# Reading a nanobody interface through its substitutions

The target is a gamma-glutamylcyclotransferase family protein from Rhodothermales: MTNAPSHLMTYGSLMQATGMQQKLGVAPQLAFEAPCHVHGRLYDLGDFPGAVPVQEGAGDDEDATVQGELYRLRSTNVLTRIDQYEGYDPNRESASLFVRRPVIAKPMDIRAWIYWYNGSVDGVPVVESGQWPAGHQGAA

The starting nanobody (VHH) is: QVQLVESGGGLVQPGGRLRLSCAASGFTSKGYTMQWYRQSPGTERELVAAIISHNDATDYGDSVKGRFTISRDNAKTTVYLEMNSLKPEDTATYYCSARVKGDQYWGRGTQVTVSS

The predicted pose of the binder on its target:
Amino acid sequence: MTNAPSHLMTYGSLMQATGMQQKLGVAPQLAFEAPCHVHGRLYDLGDFPGAVPVQEGAGDDEDATVQGELYRLRSTNVLTRIDQYEGYDPNRESASLFVRRPVIAKPMDIRAWIYWYNGSVDGVPVVESGQWPAGHQGAA
Amino acid sequence: QVQLVESGGGLVQPGGRLRLSCAASGFTSKGYTMQWYRQSPGTERELVAAIISHNDATDYGDSVKGRFTISRDNAKTTVYLEMNSLKPEDTATYYCSARVKGDQYWGRGTQVTVSS
């Protein structure tokens, strides 16, 4: 039995402060609830970050967190638009830039959608704080 | 600005081969995908092949799988489409495209004609 998440966790270009929700016309469908975090590691891709999941019990990686914002989805139809923005195609996941998966948003333990980065992180700087922007990594 | 310039199109006989190139510039992000699309007159553009910039994961349209190969030169952000065993049905304008989040960029296209 699948209860699809009714929430979305954002950690990058879709967070409130970026203005992207308004630019995409999705802001009316996203009701901010709280700051949150998830298990994951955050990387600096330049203009936006990418998070990758970490395995529980994988030593130091099990403590890695990604900080973000939790939203209630007022309509699941909004996910079609956000998928397009994130480059997620469920019919072509291997070629998707980001992939949408359920995750547990902490500390409230709410199931939420997250967009995980789907490319290699070799040579990509880690955002050690897990928080974007982290004093802007591209600034010299 | 992202700019995409295709080259390598032309006239070829059935069973022949062509290599298309797409020179890309202006990316400020490490995370993007690149694609080839094609369009024949009176039809919608269809995805031919896609590649992710970092891990070179690829995907192909069903009609070209096994015949076409997408690849990339990381140093110059150039993407290639190797087209083998060409058929008259492959005749189309081929467009290079790039996607960075919700922004999608297009080249002007290059014509491929497969005719005896």
């Amino acid at each position: 039995m699948t209860n699809a998440p009714s929430h979305l966790m954002t950690y990058g270009s879709l967070m409130q402060a970026t203005g992207m929700q308004q630019k995409l016309g999705v802001a009316p469908q996203l009701a901010f609830e709280a700051p949150c975090h998830v298990h994951g590691r955050l990387y600096d891709l330049g203009d936006f970050p990418g998070a990758v999941p970490v395995q529980e019990g994988a030593g130091d990686d099990e403590d890695a967190t990604v900080q973000g914002e939790l939203y209630r989805l007022r309509s699941t139809n909004v996910l079609t638009r956000i998928d397009q923005y994130e480059g997620y195609d469920p019919n072509r996941e291997s070629a998707s830039l980001f992939v949408r998966r359920p995750v547990i948003a902490k500390p409230m333990d709410i199931r939420a959608w997250i967009y995980w980065y789907n490319g290699s992180v070799d040579g990509v700087p880690v955002v050690e704080s897990g928080q974007w922007p982290a004093g802007h990594q591209g600034a010299a | 600005q992202v700019q995409l310039v295709e080259s390598g199109g032309g006239l070829v006989q059935p069973g022949g081969r062509l290599r298309l190139s797409c020179a890309a510039s202006g990316f400020t992000s490490k995370g993007y995908t690149m694609q080839w699309y094609r369009q024949s007159p009176g039809t919608e553009r269809e995805l031919v092949a896609a590649i992710i910039s970092h891990n070179d994961a690829t995907d192909y349209g069903d009609s070209v799988k096994g015949r076409f190969t997408i690849s990339r030169d990381n140093a110059k952000t150039t993407v290639y489409l190797e087209m083998n065993s060409l058929k008259p049905e492959d005749t189309a304008t081929y467009y290079c495209s790039a996607r960075v989040k919700g922004d999608q960029y297009w080249g002007r296209g290059t014509q491929v004609t497969v005719s005896s």

The site is mostly loops. CDR1 meets target Leu45 to Phe48 and Leu97. CDR2 lies along target Arg92 to Ala95 and the loop from Asn118 onward, while CDR3 reaches target Phe48, Phe98 and the helical Gln84 to Glu86.

Numbering is sequential along each chain, not by an antibody scheme, and residues belong to the binder unless marked as the target's. All structures and binding effects are computed, and none has been tested experimentally.

## Variant 1

The starting design takes asparagine in place of Ser53, which has no stable contact, and leucine in place of Gly102, which shares a backbone hydrogen bond with target Tyr85. Predicted engagement remains about steady, so the start stays the running best.

Asn53 bonds to the backbone of target Asn118 and Ser120, while Leu102 trades the backbone bond for packing against target Gln84 and Tyr85. His54 and Lys101 lose some packing, so gains and losses may cancel.

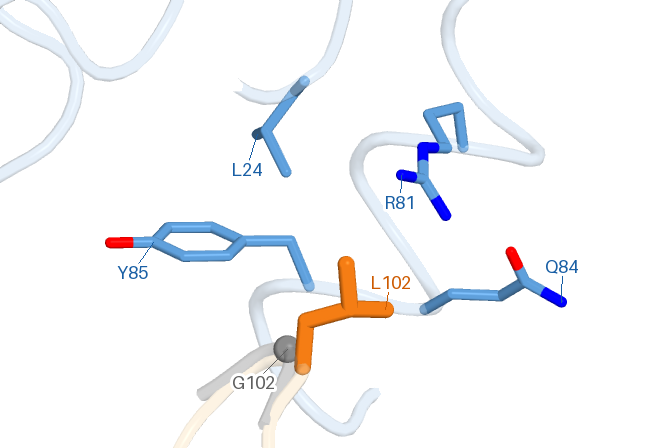
Leucine (orange) in place of Gly102 (gray), with target Leu24, Arg81, Gln84 and Tyr85 in blue. The close-ups each come from a single predicted structure, whose polar contacts are dashed; the description keeps to bonds found in a majority of the models.

## Variant 2

Tyrosine goes in place of both Ser29 and Asp59, and phenylalanine in place of Tyr32. Ser29 contacts target Leu45 and Phe48, Asp59 salt-bridges target Arg92, and Tyr32 grazes target Leu97. Should the binder carry all three, its predicted affinity falls sharply.

No reliable binding pose emerges. Crowding at position 29 or the missing salt bridge could be responsible.

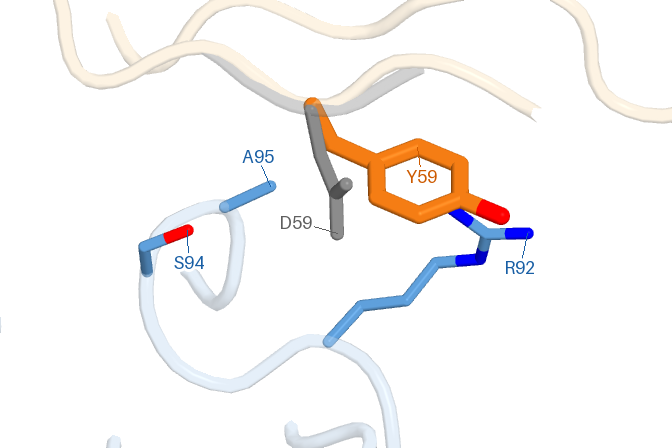
Tyrosine in place of Asp59, laid onto the earlier pose near target Arg92, Ser94 and Ala95.

## Variant 3

This has isoleucine in place of Lys30, serine in place of Ala57 and alanine in place of Thr58. Lys30 bonds to the backbone of target Leu45 and Gly123, and the other two skim target Ser94. The prediction: a better binder, and the new running best.

Ile30 keeps the backbone bond to target Leu45 and nestles against target Leu45 and Val124, a natural setting for a hydrophobic side chain. Ser57 and the Ala58 backbone both hydrogen-bond to target Ser94. Either patch could supply the gain.

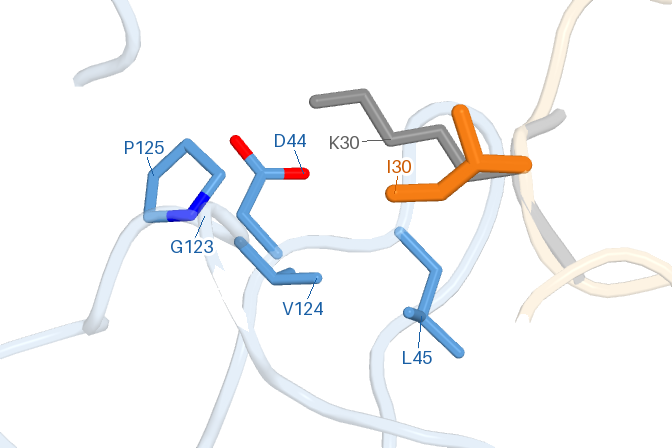
Isoleucine in place of Lys30, near target Leu45, Gly123 and Val124.

## Variant 4

Next come tyrosine in place of Ser29, asparagine in place of Ile52 and leucine in place of His54. Ser29 rests against target Asp47 and Phe48, Ile52 against target Ala95 and Asn118, and His54 brushes the loop around target Ser120. Introduced into the running best, they produce a large predicted loss in binding.

The complex cannot be modelled with confidence. Tyr29 is shared with variant 2, which makes its bulk a suspect, though it never appears alone.

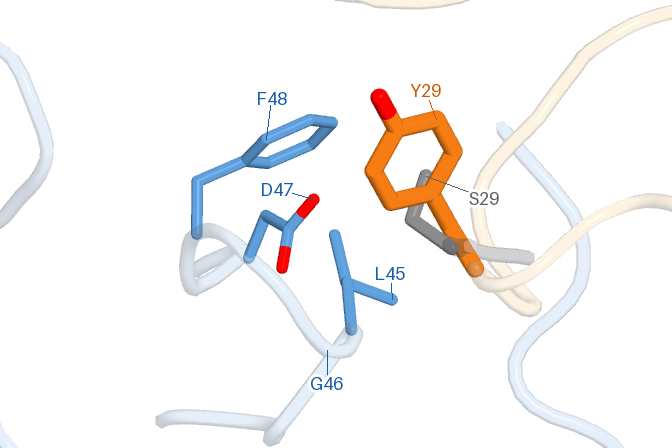
Tyrosine in place of Ser29, beside target Leu45 to Phe48.

## Variant 5

Arginine goes in place of His54, which lightly touches target Tyr117, Ser120, Asp122 and Val124, and lysine in place of Arg99, which bonds to the backbone of target Gln84. Modelled binding surpasses that of the running best, and both substitutions carry forward.

Arg54 hydrogen-bonds to the backbone of target Ser120 and Asp122 and leans on target Val124, while Lys99 has no lasting contact here. Arginine's long reach to exposed carbonyls is the likelier explanation.

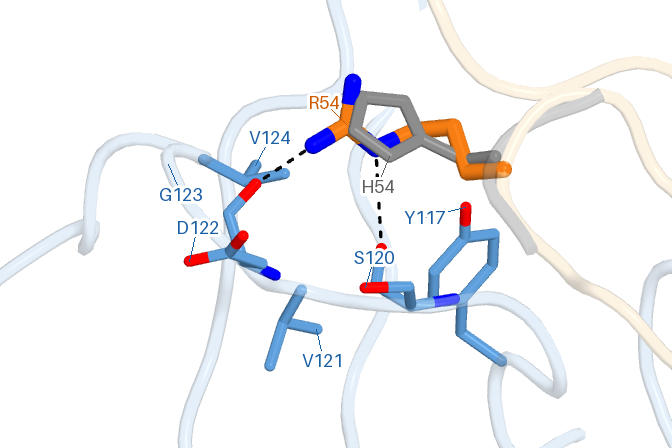
Arginine in place of His54, near target Ser120, Asp122 and Val124.

## Variant 6

Here we examine valine in place of Ile30, leucine in place of Ile52 and arginine in place of Lys101. Ile30 touches target Leu45 and Val124, and Ile52 target Ala95 to Leu97 and Asn118. Lys101 lies among target Phe48, Tyr85 and Phe98 and salt-bridges target Glu86. Predicted binding is greatly diminished.

The shorter Val30 no longer reaches target Val124, Leu52 loses target Ser96, and Thr33 leaves target Leu97. Arg101 keeps lysine's contacts and adds a bond to target Ser13. Apparently even conservative changes can spoil the fit.

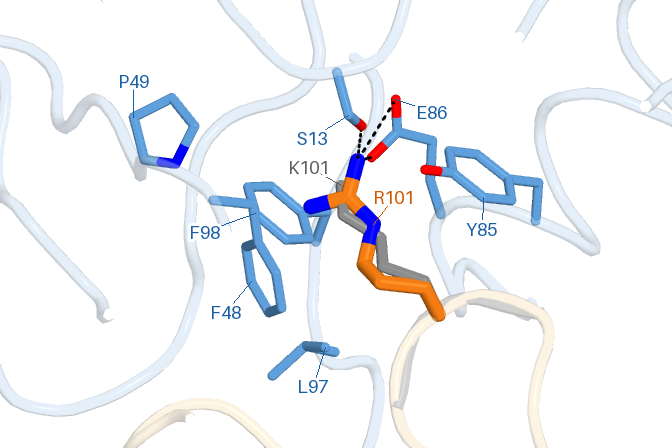
Arginine in place of Lys101, among target Ser13, Phe48, Tyr85, Glu86 and Phe98.

## Variant 7

This puts lysine in place of Thr33, tyrosine in place of Lys101 and asparagine in place of Gly102. Thr33 rests on target Leu97, Lys101 pairs with target Glu86, and Gly102 now only grazes target Tyr85. Predicted engagement fades badly.

No dependable pose is found. Tyrosine cannot replace the salt bridge, which may be part of the problem.

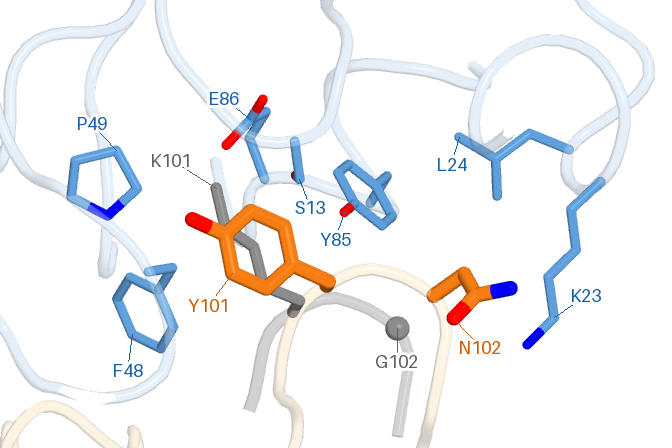
Tyrosine in place of Lys101 and asparagine in place of Gly102, near target Phe48, Tyr85 and Glu86.

## Variant 8

Tryptophan goes in place of Tyr32, at the edge of target Leu97, and histidine in place of Arg54, which bonds to target Ser120 and Asp122. Should the binder carry both, its affinity is expected to fall steeply.

Trp32 gains nothing, His54 loses the hydrogen bonds, and Ser29 lets go of target Leu45 and Phe48. An earlier running best had histidine here, so the bulky tryptophan may share the blame.

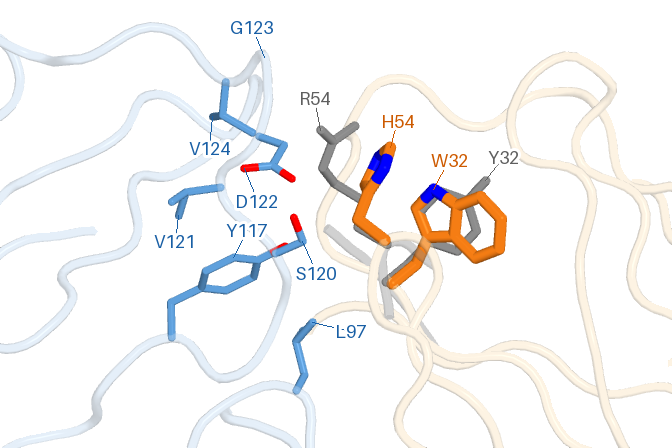
Histidine in place of Arg54 and tryptophan in place of Tyr32, with target Leu97, Ser120 and Asp122.

## Variant 9

This pairs glutamate in place of Ile30, which sits against target Leu45 and Val124, with methionine in place of Gly31, which skims target Leu45, Phe48, Leu97 and Tyr117. The prediction: a much worse binder.

Met31 settles against target Leu45, Phe48 and Tyr117, but Glu30 loses both the packing and the backbone bond. A charge probably suits this hydrophobic patch poorly, and methionine may displace the loop.

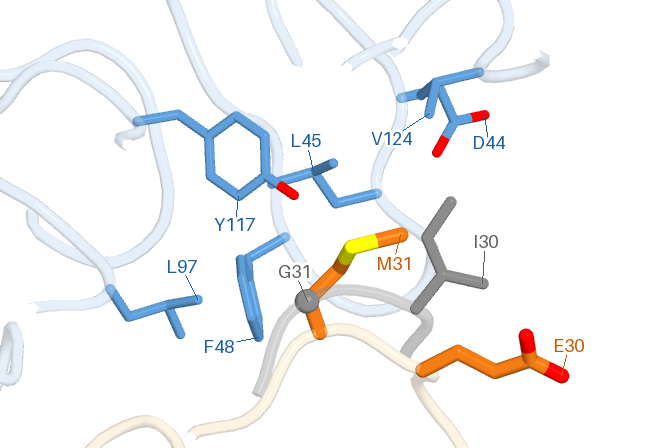
Methionine in place of Gly31 and glutamate in place of Ile30, near target Leu45, Phe48, Tyr117 and Val124.

## Variant 10

Now take proline in place of Ile30, isoleucine in place of Gly31 and serine in place of Lys101. The first two positions face target Leu45, while Lys101 contacts target Glu86 and the nearby aromatic rings. In the running best, these produce a large loss in computed binding.

The binder's placement becomes uncertain. Plausibly it matters that proline lacks a backbone NH and serine has neither lysine's reach nor its charge.

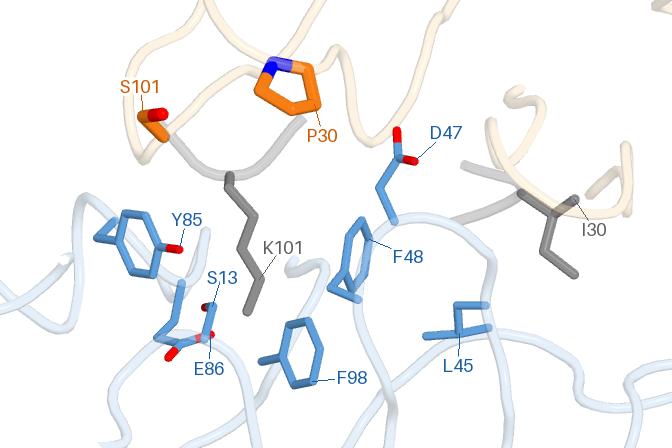
Serine in place of Lys101 and proline in place of Ile30, with target Leu45, Phe48, Tyr85 and Glu86.

## Variant 11

This has leucine in place of Thr33, aspartate in place of Ser57 and tyrosine in place of Asp59. The old residues contact target Leu97, Ser94 and Arg92, respectively. Predicted binding trails far behind the running best.

Leu33 still meets target Leu97, but the pose shifts. The salt bridge disappears, as do the bonds from positions 57 and 58 to target Ser94, suggesting that this polar stretch anchors CDR2.

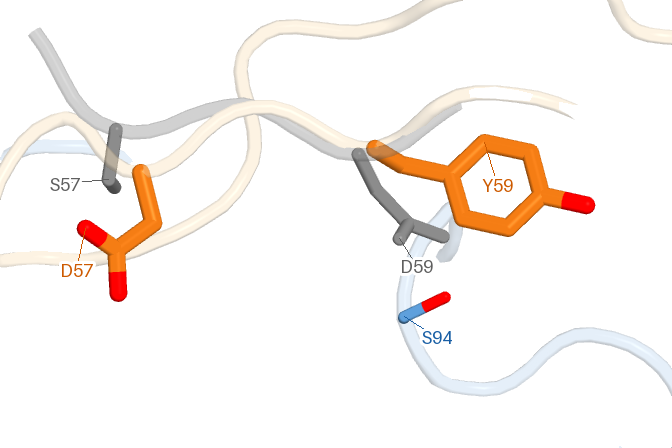
Tyrosine in place of Asp59 and aspartate in place of Ser57 near target Ser94, with the old binder laid onto the new pose.

## Variant 12

Here methionine goes in place of Gly31, in light contact around target Leu45 and Phe48, and leucine in place of Arg54, bonded to target Ser120 and Asp122. Modelled binding is severely diminished.

There is no trustworthy pose to inspect. Leucine cannot donate side-chain hydrogen bonds, and every enlargement of Gly31 so far accompanies a large loss, so both may hurt.

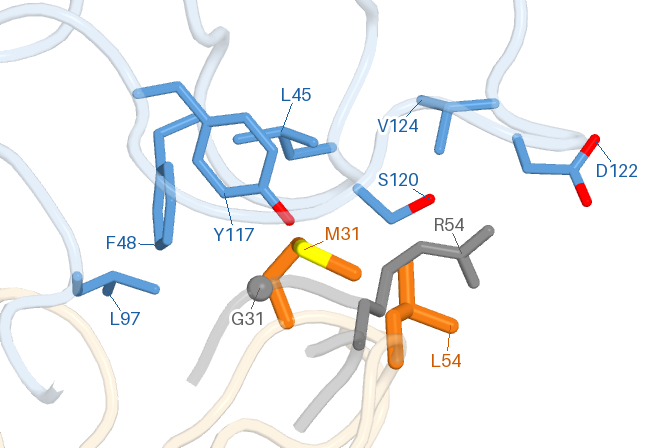
Leucine in place of Arg54 and methionine in place of Gly31, with target Leu45, Phe48, Ser120 and Asp122.

## Variant 13

Isoleucine goes in place of Met34 and asparagine in place of Ser53. Neither old residue has a stable target contact. Predicted engagement intensifies, making this the running best.

Ile34 makes no firm contact, and Asn53 only brushes target Tyr117. Ser29 regains target Asp47, while Arg54 loses packing and a bond to target Ser120. These contacts do not explain the gain, though a change in loop support is possible.

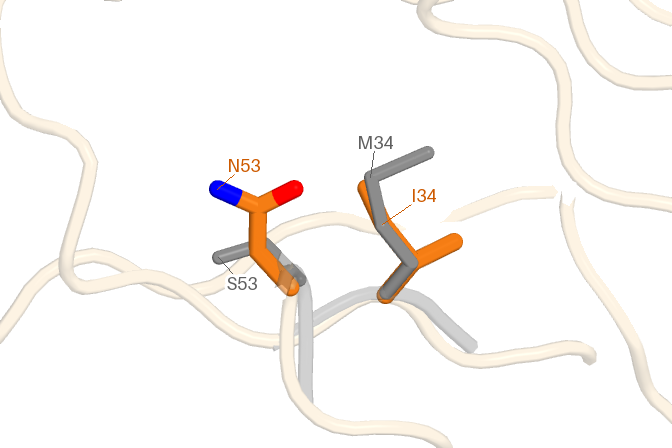
Asparagine in place of Ser53 and isoleucine in place of Met34, with no target residue close enough to draw.

## Variant 14

This puts valine in place of Thr28, serine in place of Asn55 and glutamate in place of Asp59. The old residues bond to target Asp47, Asn118 and Arg92, respectively. With all three, predicted affinity holds roughly steady, and the running best is unchanged.

Val28 swaps a hydrogen bond for packing, and Ser55 loses contact. Glu59 gives up the salt bridge but hydrogen-bonds to target Ser94, which may compensate.

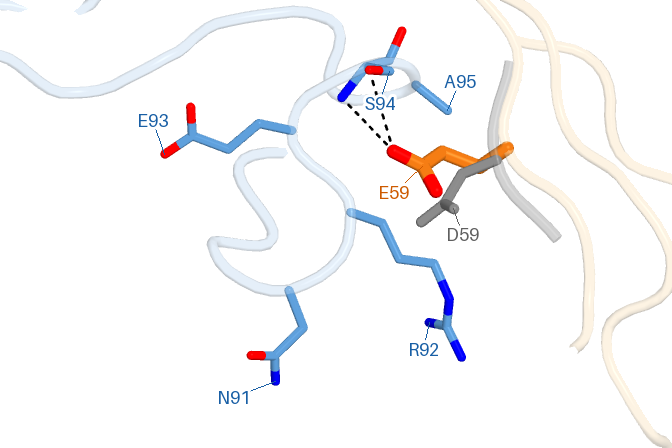
Glutamate in place of Asp59, near target Arg92, Ser94 and Ala95.

## Variant 15

This has threonine in place of Ile52, isoleucine in place of Asn53 and leucine in place of Ala58. Ile52 lies against target Ala95, Ser96 and Asn118, Asn53 grazes target Tyr117, and the Ala58 backbone bonds to target Ser94. Computed binding falls far short of the running best.

Thr52 and Ile53 hold no steady contacts, Leu58 loses the backbone bond, and Asn55 loses its bond to target Asn118. CDR2 seems to loosen broadly.

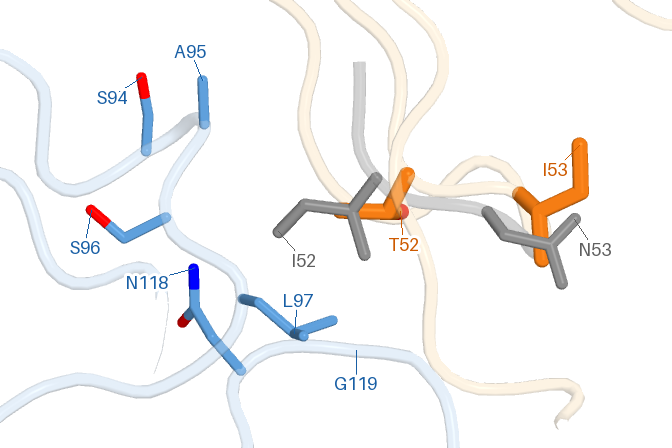
Threonine in place of Ile52 and isoleucine in place of Asn53, near target Ala95, Ser96 and Asn118.

## What this target wants

The overall best is variant 13, predicted to bind far better than the start. It carries Ile30, Ile34, Asn53, Arg54, Ser57, Ala58 and Lys99, and in its confidently modelled interface Lys99 does reach the backbone of target Gln84.

Its sequence is: QVQLVESGGGLVQPGGRLRLSCAASGFTSIGYTIQWYRQSPGTERELVAAIINRNDSADYGDSVKGRFTISRDNAKTTVYLEMNSLKPEDTATYYCSAKVKGDQYWGRGTQVTVSS

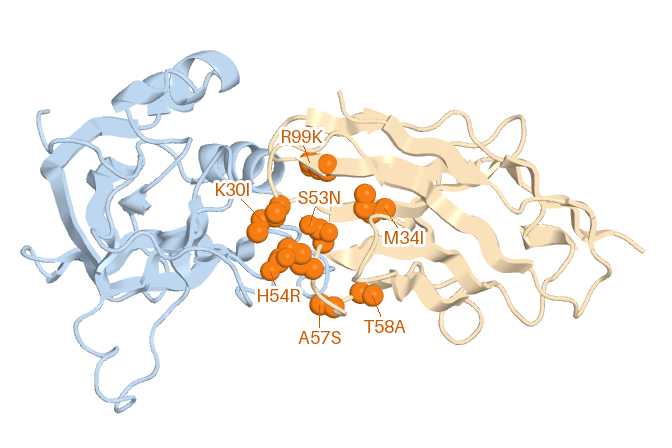
The final complex, with the target pale blue, the binder pale orange and the changed side chains as orange spheres.

In CDR1, the predictions favor hydrophobic Ile30 against target Leu45 and Val124, flanked by small Ser29 and Gly31. In CDR2, they favor Ile52 against target Ala95, a long hydrogen-bond donor at 54 for the backbone of target Asp122, small residues at 57 and 58 beside target Ser94, and an acid at 59 near target Arg92. In CDR3, they favor Lys101, whose chain crosses the target's aromatic rings to pair with target Glu86.

They disfavor bulk at 29 or 31, glutamate or proline at 30, polar residues at 52, tyrosine at 59 and loss of the positive charge at 101. Every variant combines substitutions, so each of these single-position preferences remains an inference.